# Mutating an antibody against a DUF4160 protein

The target is a bacterial DUF4160 domain-containing protein.

Target sequence: MPVVYRIGGLRVVIWPNDHRPAHVHVKGAEGEAVFNLNCPDGPPELRDSYGFKVPDVNRIEAALVELVPTLCAEWRTIHGDY

Starting antibody Fv, numbered sequentially along each chain: VH: QVQLVQSGAEVKKPGSSVKVSCKASGGSLSNNGLSWVRQAPGQGLEWMGWILPVADMKNYAQKFQGRVIITADESSNTAYMELNSLKSEDTAVYYCAKKLERYTGGRRYRVYQALEIWGQGTMVTVSS VL: DIVLTQTPLSLPVSLGDQASISCRSSQSLLQNGLPDYFHWYLQKPGQSPKLLIYKVSNRASGVPDRFSGSGSGTDFTLKISRVEAEDLGVYFCSQSLLHGIETFGAGTKLELK

Predicted complex (target, then binder):
């Protein structure tokens, strides 16, 4: 599993065989959320969520807002464009 | 509107430690990064480190690795910067600062990476 | 390690003059195609720094339109079309990097002749 970042106990994943628009999968024990990054500046946009409660999704979003530049750079390293 | 209020001036001896507090009001510290920047008398600005509490992330400038500890207490909405093994060269005003953000589409917002909101500064004097 | 070099370090002016301050980044290792996270701050005597320009050319709230920023890559410029007394102080350029890192120039003191 290509983990590119961690938000506490949550794993942020960019799949190498995926395609634009740039997005991340945030995986935890309770569920998974998928956010479009909207590179280069965001805002991150929730695409799908399974298993997480609303407060958890909100916390993930808040963390991703700060991390958008970092994650966009990781996406581009893997996929060449976003 | 968020405001950052820092603890008062301190006089310290070489070899001791200082812990500066930065209390936020009008918003939560946990959702955005908080940076610590210092300024020696008559000198420029020097970034010390940063914390993102919601992601449990920290980063410190290489110069301060091993001497600086940056923490946050969400229950009191207060961040702390502790600098150990003080030297006379550590005499400076210490600032906390919060990044510029914009709130769009309900809960979504952007961070533009610039430091918009600054504390009033805390003078730390290190003298023998 | 990125170093920001500001020129000039001191800029004597008369009120009403146009002023121009340059800042150069030592490396073009900006984040992989990301925007230039390049900012300008003004620090007046006895005050905390205040954000003036963010992301090269965007004025912060309350900043008059006589301030403009430009540049890309390694070369950035702040211009003041007509200097007023309230504009006097020290101007710092800054570059934001990944992982919360900030770098600052040494400052340019804008002062009366």
């Amino acid at each position: 599993m290509p983990v590119v970042y961690r938000i506490g106990g949550l794993r942020v994943v960019i799949w190498p065989n995926d395609h634009r628009p740039a997005h991340v999968h945030v995986k935890g024990a309770e569920g998974e959320a998928v956010f479009n990054l909207n590179c280069p500046d965001g805002p991150p946009e929730l695409r799908d969520s399974y298993g997480f409660k609303v407060p958890d999704v909100n916390r993930i979003e808040a963390a991703l807002v700060e991390l958008v530049p970092t994650l966009c750079a990781e996406w581009r390293t893997i996929h060449g464009d976003y | 509107q968020v405001q950052l209020v820092q603890s008062g001036a301190e006089v310290k001896k070489p070899g001791s430690s200082v812990k500066v507090s930065c209390k936020a009001s009008g918003g939560s510290l946990s959702n955005n990064g908080l940076s610590w920047v210092r300024q020696a008398p008559g000198q420029g600005l020097e970034w010390m480190g940063w914390i993102l509490p919601v992601a449990d992330m920290k980063n410190y400038a290489q110069k301060f690795q091993g001497r600086v500890i940056i923490t946050a207490d969400e229950s009191s909405n207060t961040a702390y910067m502790e600098l150990n093994s003080l030297k006379s060269e550590d005499t400076a005003v210490y600032y906390c600062a919060k990044k510029l953000e914009r709130y769009t589409g309900g809960r979504r917002y952007r961070v533009y990476q610039a430091l918009e909101i600054w504390g009033q500064g805390t003078m730390v004097t290190v003298s023998s | 390690d990125i170093v920001l070099t500001q020129t000039p370090l001191s800029l004597p002016v008369s009120l009403g003059d146009q002023a121009s301050i340059s800042c150069r980044s030592s490396q073009s290792l900006l984040q992989n195609g990301l925007p230039d996270y390049f900012h300008w701050y003004l620090q007046k005597p006895g005050q905390s720094p205040k954000l003036l320009i963010y992301k090269v050319s965007n004025r912060a709230s309350g900043v008059p339109d006589r301030f403009s920023g430009s540049g890309s890559g390694t070369d950035f410029t702040l211009k003041i079309s007509r200097v007023e007394a309230e504009d006097l102080g020290v101007y710092f350029c800054s570059q934001s990097l990944l992982h919360g890192i900030e770098t600052f120039g040494a400052g340019t003191k804008l002062e009366l002749k």

Every structure and binding outcome here is a computed prediction, not a measurement.

Step 1 combines heavy T104S, R107F and R108N in CDR-H3, and the binder is predicted to hold the target less firmly. Heavy R107 gives up a hydrogen bond to target N58, heavy R108 a salt bridge to target E45, and heavy T104 a faint contact with target P43. Among the replacements, only heavy N108 even grazes the target. The lost polar contacts are a likely cause, though no single mutation can be blamed. The starting design remains the parent, the best design so far.

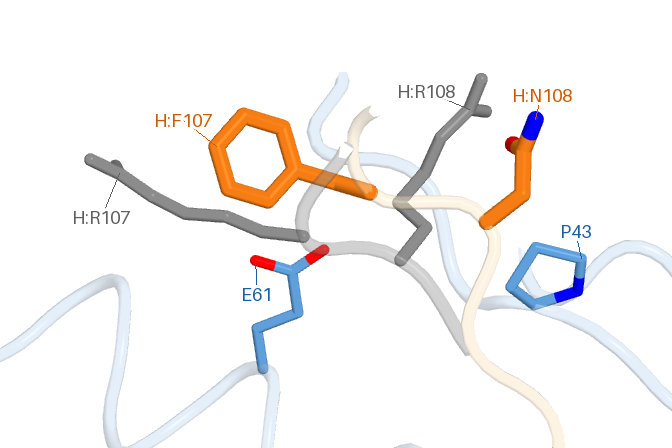
Heavy R107F and R108N near target P43 and E61, with the old binder overlaid on the new pose, old side chains in gray, new ones in orange and target residues in blue. The close-ups each come from a single predicted structure, whose polar contacts are dashed; the text goes by what most predictions agree on, which may be fewer bonds.

In step 2, the model suggests that light P35A probably leaves recognition intact. The CDR-L1 proline rests against target P40, whereas alanine makes no lasting contact. That packing seems dispensable, but with nothing gained overall, the parent stays.

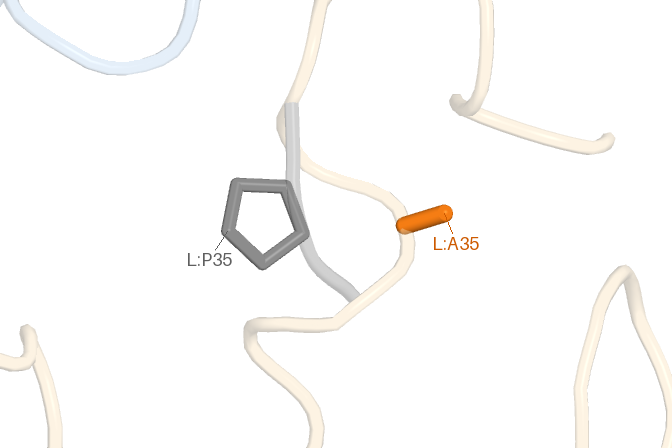
Light P35A, with the old binder overlaid on the new pose and no target residue near enough to draw.

Step 3 introduces light Y37F, and predicted binding is about the same. Removing the hydroxyl costs a hydrogen bond to target D41, while the ring still lies against target P69. The ring may matter more than the bond, although heavy-chain contacts also shift and could compensate. The mutation is not kept.

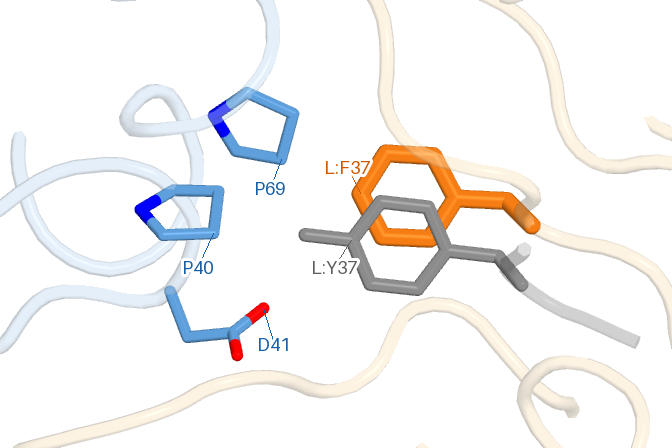
Light Y37F beside target P40, D41 and P69.

With heavy N32D, in step 4, the modelled antibody appears to bind far less tightly. This CDR-H1 asparagine only brushes target E66, and the variant has no reliable bound structure. Aspartate is nearly the same size but negative, so repulsion from that glutamate is a plausible cause. The asparagine stays.

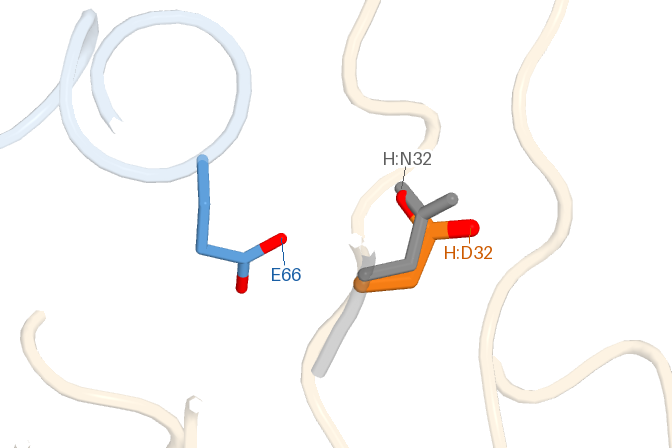
Heavy N32D beside target E66.

Judged against the parent, light N32E in step 5 confers weaker predicted binding and is dropped. The backbone of this CDR-L1 residue loses its hydrogen bond to target R76, leaving a glancing contact. Glutamate might seem a natural partner for arginine, but no salt bridge forms.

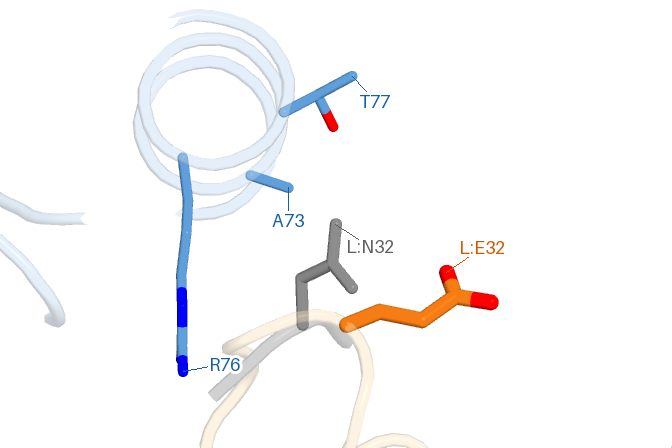
Light N32E near target A73, R76 and T77.

Step 6 brings heavy G33L, K99D and R107Y, and the predicted interaction suffers badly. In the parent, target E66 takes a hydrogen bond from the heavy G33 backbone and forms a salt bridge with heavy K99, while heavy R107 bonds to target N58. The variant cannot be placed with confidence and is discarded. Turning the glutamate's positive partner into an acid is a likely problem, but the other mutations may contribute.

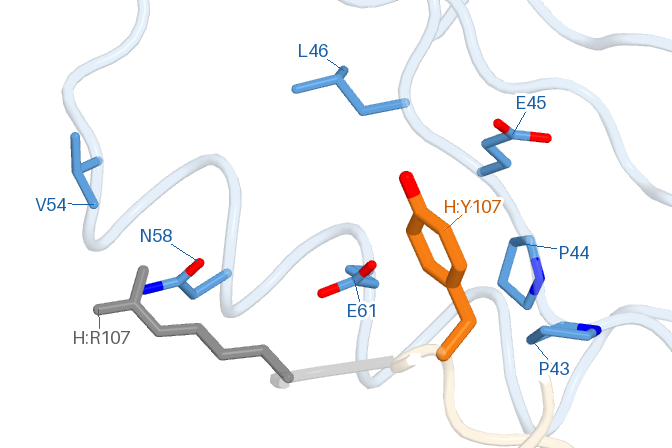
Heavy R107Y overlaid on the parent's pose, among target residues including E45, N58 and E61.

Step 7 alters CDR-H2 with heavy W50Y, L52F and A55S, and the binder is expected to hold the target much less firmly. Heavy Y50 gains a hydrogen bond to target E66, and heavy F52 reaches target A63 as well as E66. However, heavy position 55 loses its backbone bond to target G8, heavy V54 leaves target R59, and heavy M57 leaves target Y5 and L67. The loop seems to sit less well as a whole, and the parent stands.

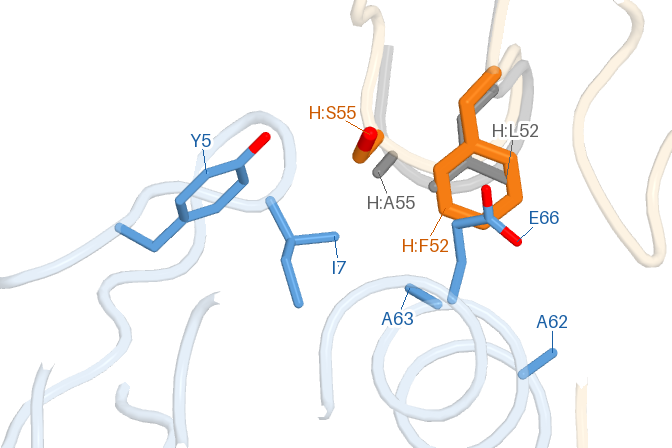
Heavy L52F and A55S with target Y5, I7, A62, A63 and E66.

Step 8 tries heavy G33W, heavy R108F and light N32K, which, per the model, probably impair recognition. Heavy W33 lies against target E66 but loses the backbone hydrogen bond. Heavy F108 trades the salt bridge with target E45 for packing against P43 and E61, and light K32 loses the backbone bond to target R76. The added packing apparently fails to repay the lost polar contacts, and none of the mutations is kept.

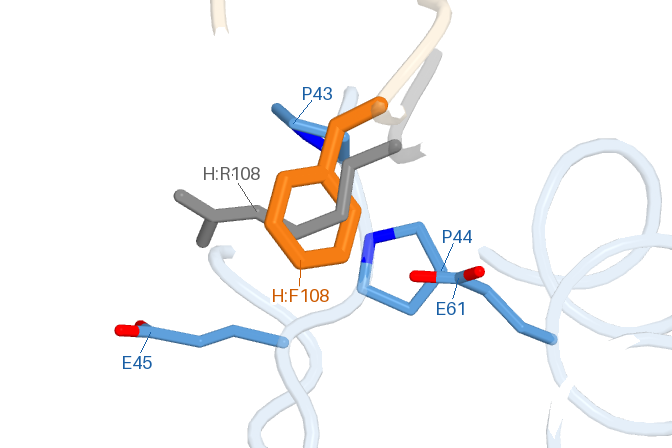
Heavy R108F near target P43, P44, E45 and E61.

Step 9 makes the mutation light L34A, with essentially no change in predicted binding. The leucine only skims target P69 and A73, and alanine has no stable contact. Some heavy-chain contacts rearrange, but this side chain seems to contribute little. The parent is retained.

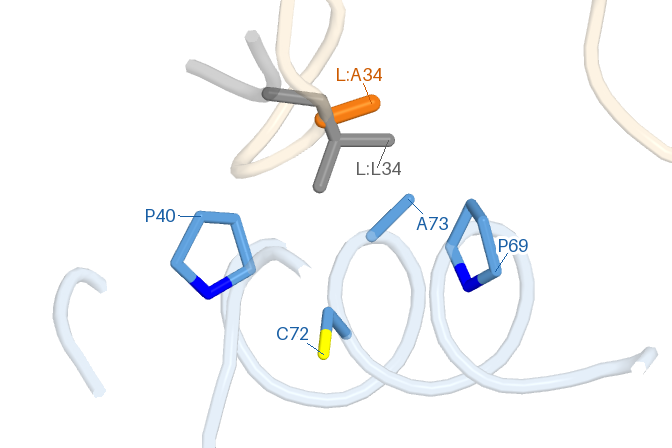
Light L34A near target P40, P69, C72 and A73.

With heavy G33H alone, in step 10, the antibody is predicted to bind far less tightly. The glycine's backbone bonds to target E66, whereas the histidine variant yields no trustworthy complex. Bulk alone is an incomplete explanation, since the variant with tryptophan here still docks in step 8. Glycine may best support the backbone geometry for that bond, and it stays.

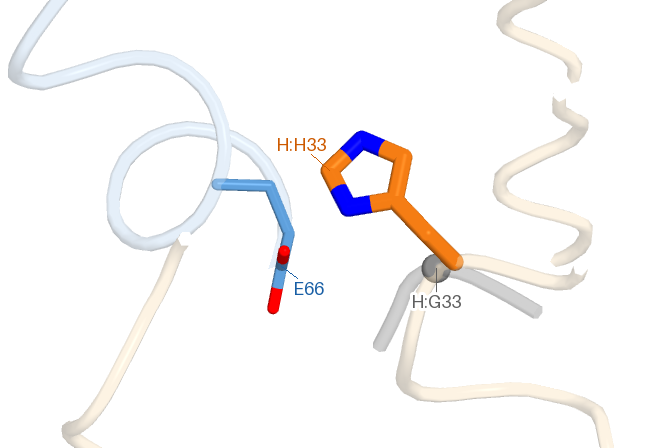
Heavy G33H beside target E66.

Compared with the parent, light K55F in step 11 greatly diminishes predicted binding and is rejected. This CDR-L2 lysine forms a salt bridge with target D41, which phenylalanine cannot do, and no dependable binding mode emerges. Set beside step 3, this suggests that target D41 needs its charged partner more than its hydrogen bond from light Y37.

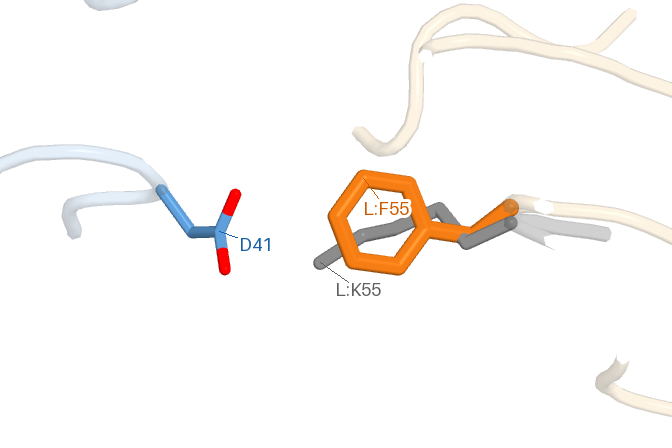
Light K55F beside target D41.

Step 12 combines heavy G33D, heavy R108F and light N32R, and the computed interaction suffers severely. The original residues engage target E66, E45 and R76, respectively, and the variant's placement is too uncertain to show what replaces those contacts. An acid near target E66 echoes steps 4 and 6, though its effect is not isolated here. The parent carries on.

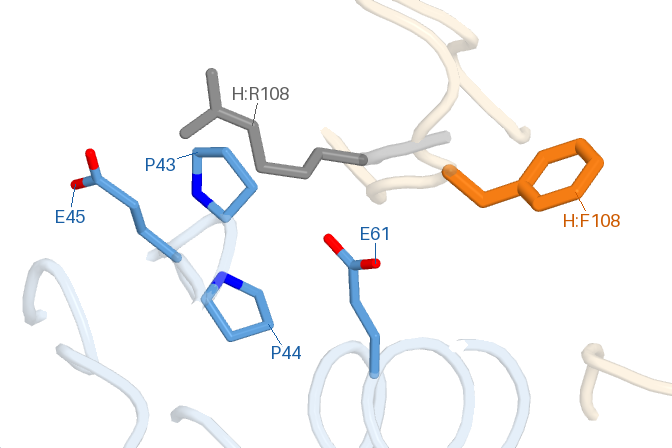
Heavy R108F with target P43, P44, E45 and E61.

With heavy M57I, in step 13, the binder is predicted to hold the target more firmly. Both side chains nestle against target Y5 and L67, so the direct contacts do not explain the gain. The stiffer, branched isoleucine may settle CDR-H2, where heavy A55 now meets target I7. Changes in CDR-H3 are mixed: heavy R110 gains packing with target D41, heavy R107 and R108 lose contacts, and heavy E101 comes close to the like-charged target E66. This variant becomes the parent.

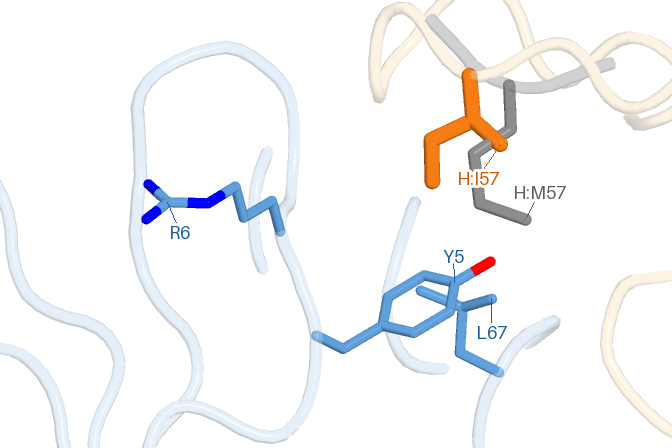
Heavy M57I near target Y5, R6 and L67.

Step 14 adds heavy A55Y, heavy Y109P and light Q31W, which the model says probably enhance recognition. Heavy Y55 gives up the backbone bond to target G8 but spreads across target I7, L10, R59, I60 and A63, a mostly hydrophobic patch suited to an aromatic ring. Heavy position 109 moves from target P43 to V65, and light position 31 loses a faint contact with target R76. Nearby, heavy R108 gains contacts with target N58 and A62. The tyrosine is a tempting explanation, but the credit belongs to the set, and all three mutations pass into the new parent.

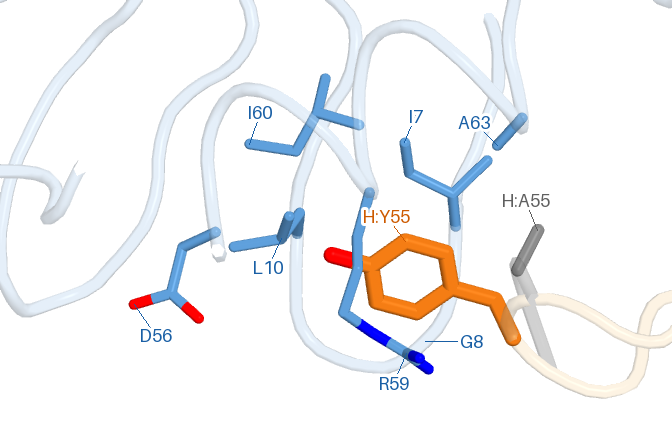
Heavy A55Y among target residues including I7, L10, R59, I60 and A63.

Step 15 makes the mutations heavy Y55A, E101R and Q113L, and predicted binding hardly changes. Alanine surrenders the tyrosine's broad packing and recovers the backbone bond to target G8. Heavy R101 turns a like-charge pairing with target E66 into a salt bridge, while heavy L113 firms up a marginal contact with target P69. Gains and losses may cancel, and the parent is unchanged.

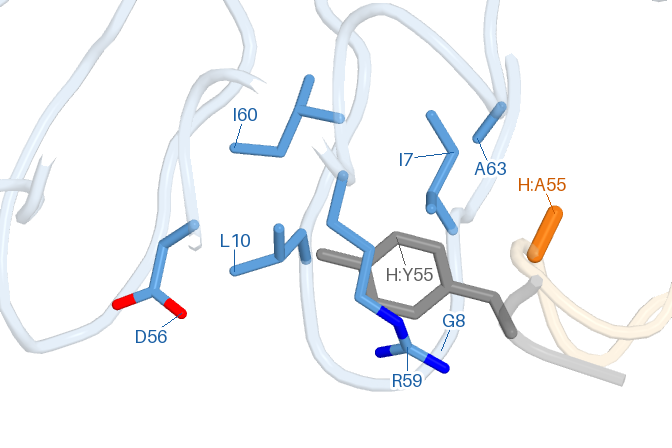
Heavy Y55A among target residues including I7, G8, L10, I60 and A63.

With light Y37W, in step 16, the antibody appears in the model to bind much less tightly. The parent's tyrosine hydrogen-bonds to target D41 and the P40 backbone while leaning on P69. The variant has no convincing bound arrangement. Since phenylalanine is tolerated in the earlier parent, the larger ring is a likelier culprit than the missing hydroxyl. The tyrosine stays.

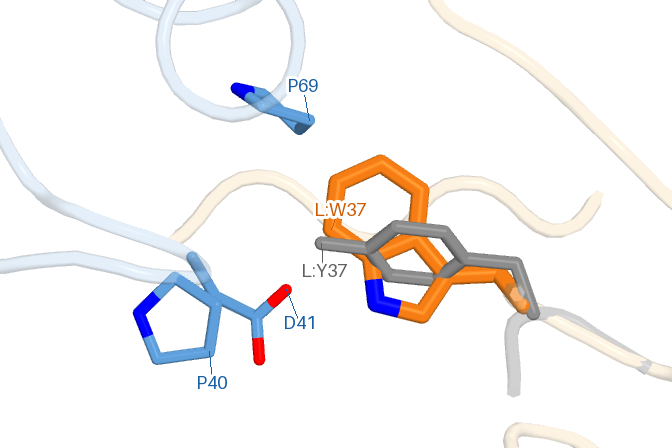
Light Y37W overlaid on the parent's pose, near target P40, D41 and P69.

In step 17, heavy L52A, heavy P109N and light Y37T confer far weaker predicted binding than the parent's. They remove side chains that cover target A63 and E66, V65, and P69, respectively, and the variant cannot be reliably positioned. Lost packing along this helical stretch is a reasonable guess, but the effects cannot be separated. The mutations are discarded.

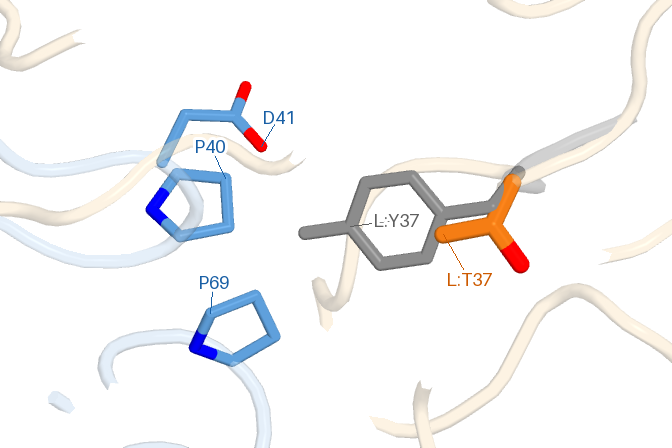
Light Y37T overlaid on the parent's pose, near target P40, D41 and P69.

The best design is the one from step 14, carrying heavy A55Y, M57I and Y109P with light Q31W. It is predicted to bind far better than the start, and its modelled interface is moderately confident.

Final sequence: VH: QVQLVQSGAEVKKPGSSVKVSCKASGGSLSNNGLSWVRQAPGQGLEWMGWILPVYDIKNYAQKFQGRVIITADESSNTAYMELNSLKSEDTAVYYCAKKLERYTGGRRPRVYQALEIWGQGTMVTVSS VL: DIVLTQTPLSLPVSLGDQASISCRSSQSLLWNGLPDYFHWYLQKPGQSPKLLIYKVSNRASGVPDRFSGSGSGTDFTLKISRVEAEDLGVYFCSQSLLHGIETFGAGTKLELK

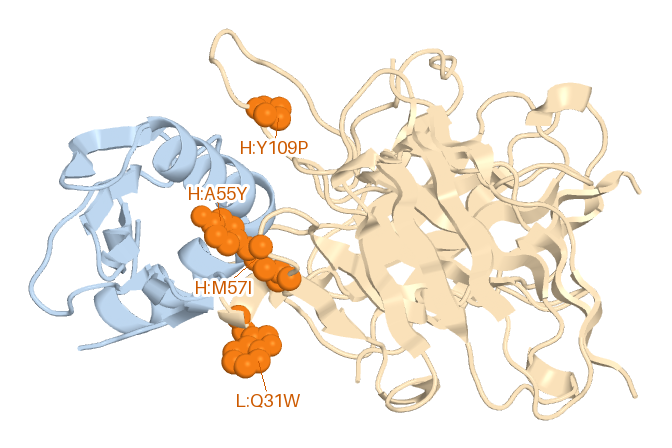
The whole final complex, with the target in pale blue, the binder in pale orange and side chains that differ from the start as orange spheres.

The predictions favor a binder that looks after two acidic target residues, E66 and D41. Around target E66, they favor glycine at heavy 33, neutral asparagine at heavy 32 and a positive side chain at heavy 99. Around target D41, they favor lysine at light 55, with tyrosine or phenylalanine at light 37 to cover target P69. Arginines at heavy 107 and 108 supply further polar contacts, with target N58 and E61 in the final model.

They also favor hydrophobic packing from CDR-H2, through heavy L52, V54 and I57, the last being the only mutation shown to help on its own. Tyrosine at heavy 55 and proline at heavy 109 fit nonpolar patches, but are supported only as part of a set. The changes to avoid are new acids near target E66, replacing heavy G33, removing the charge of light K55, glutamate at light 32 and an oversized ring at light 37.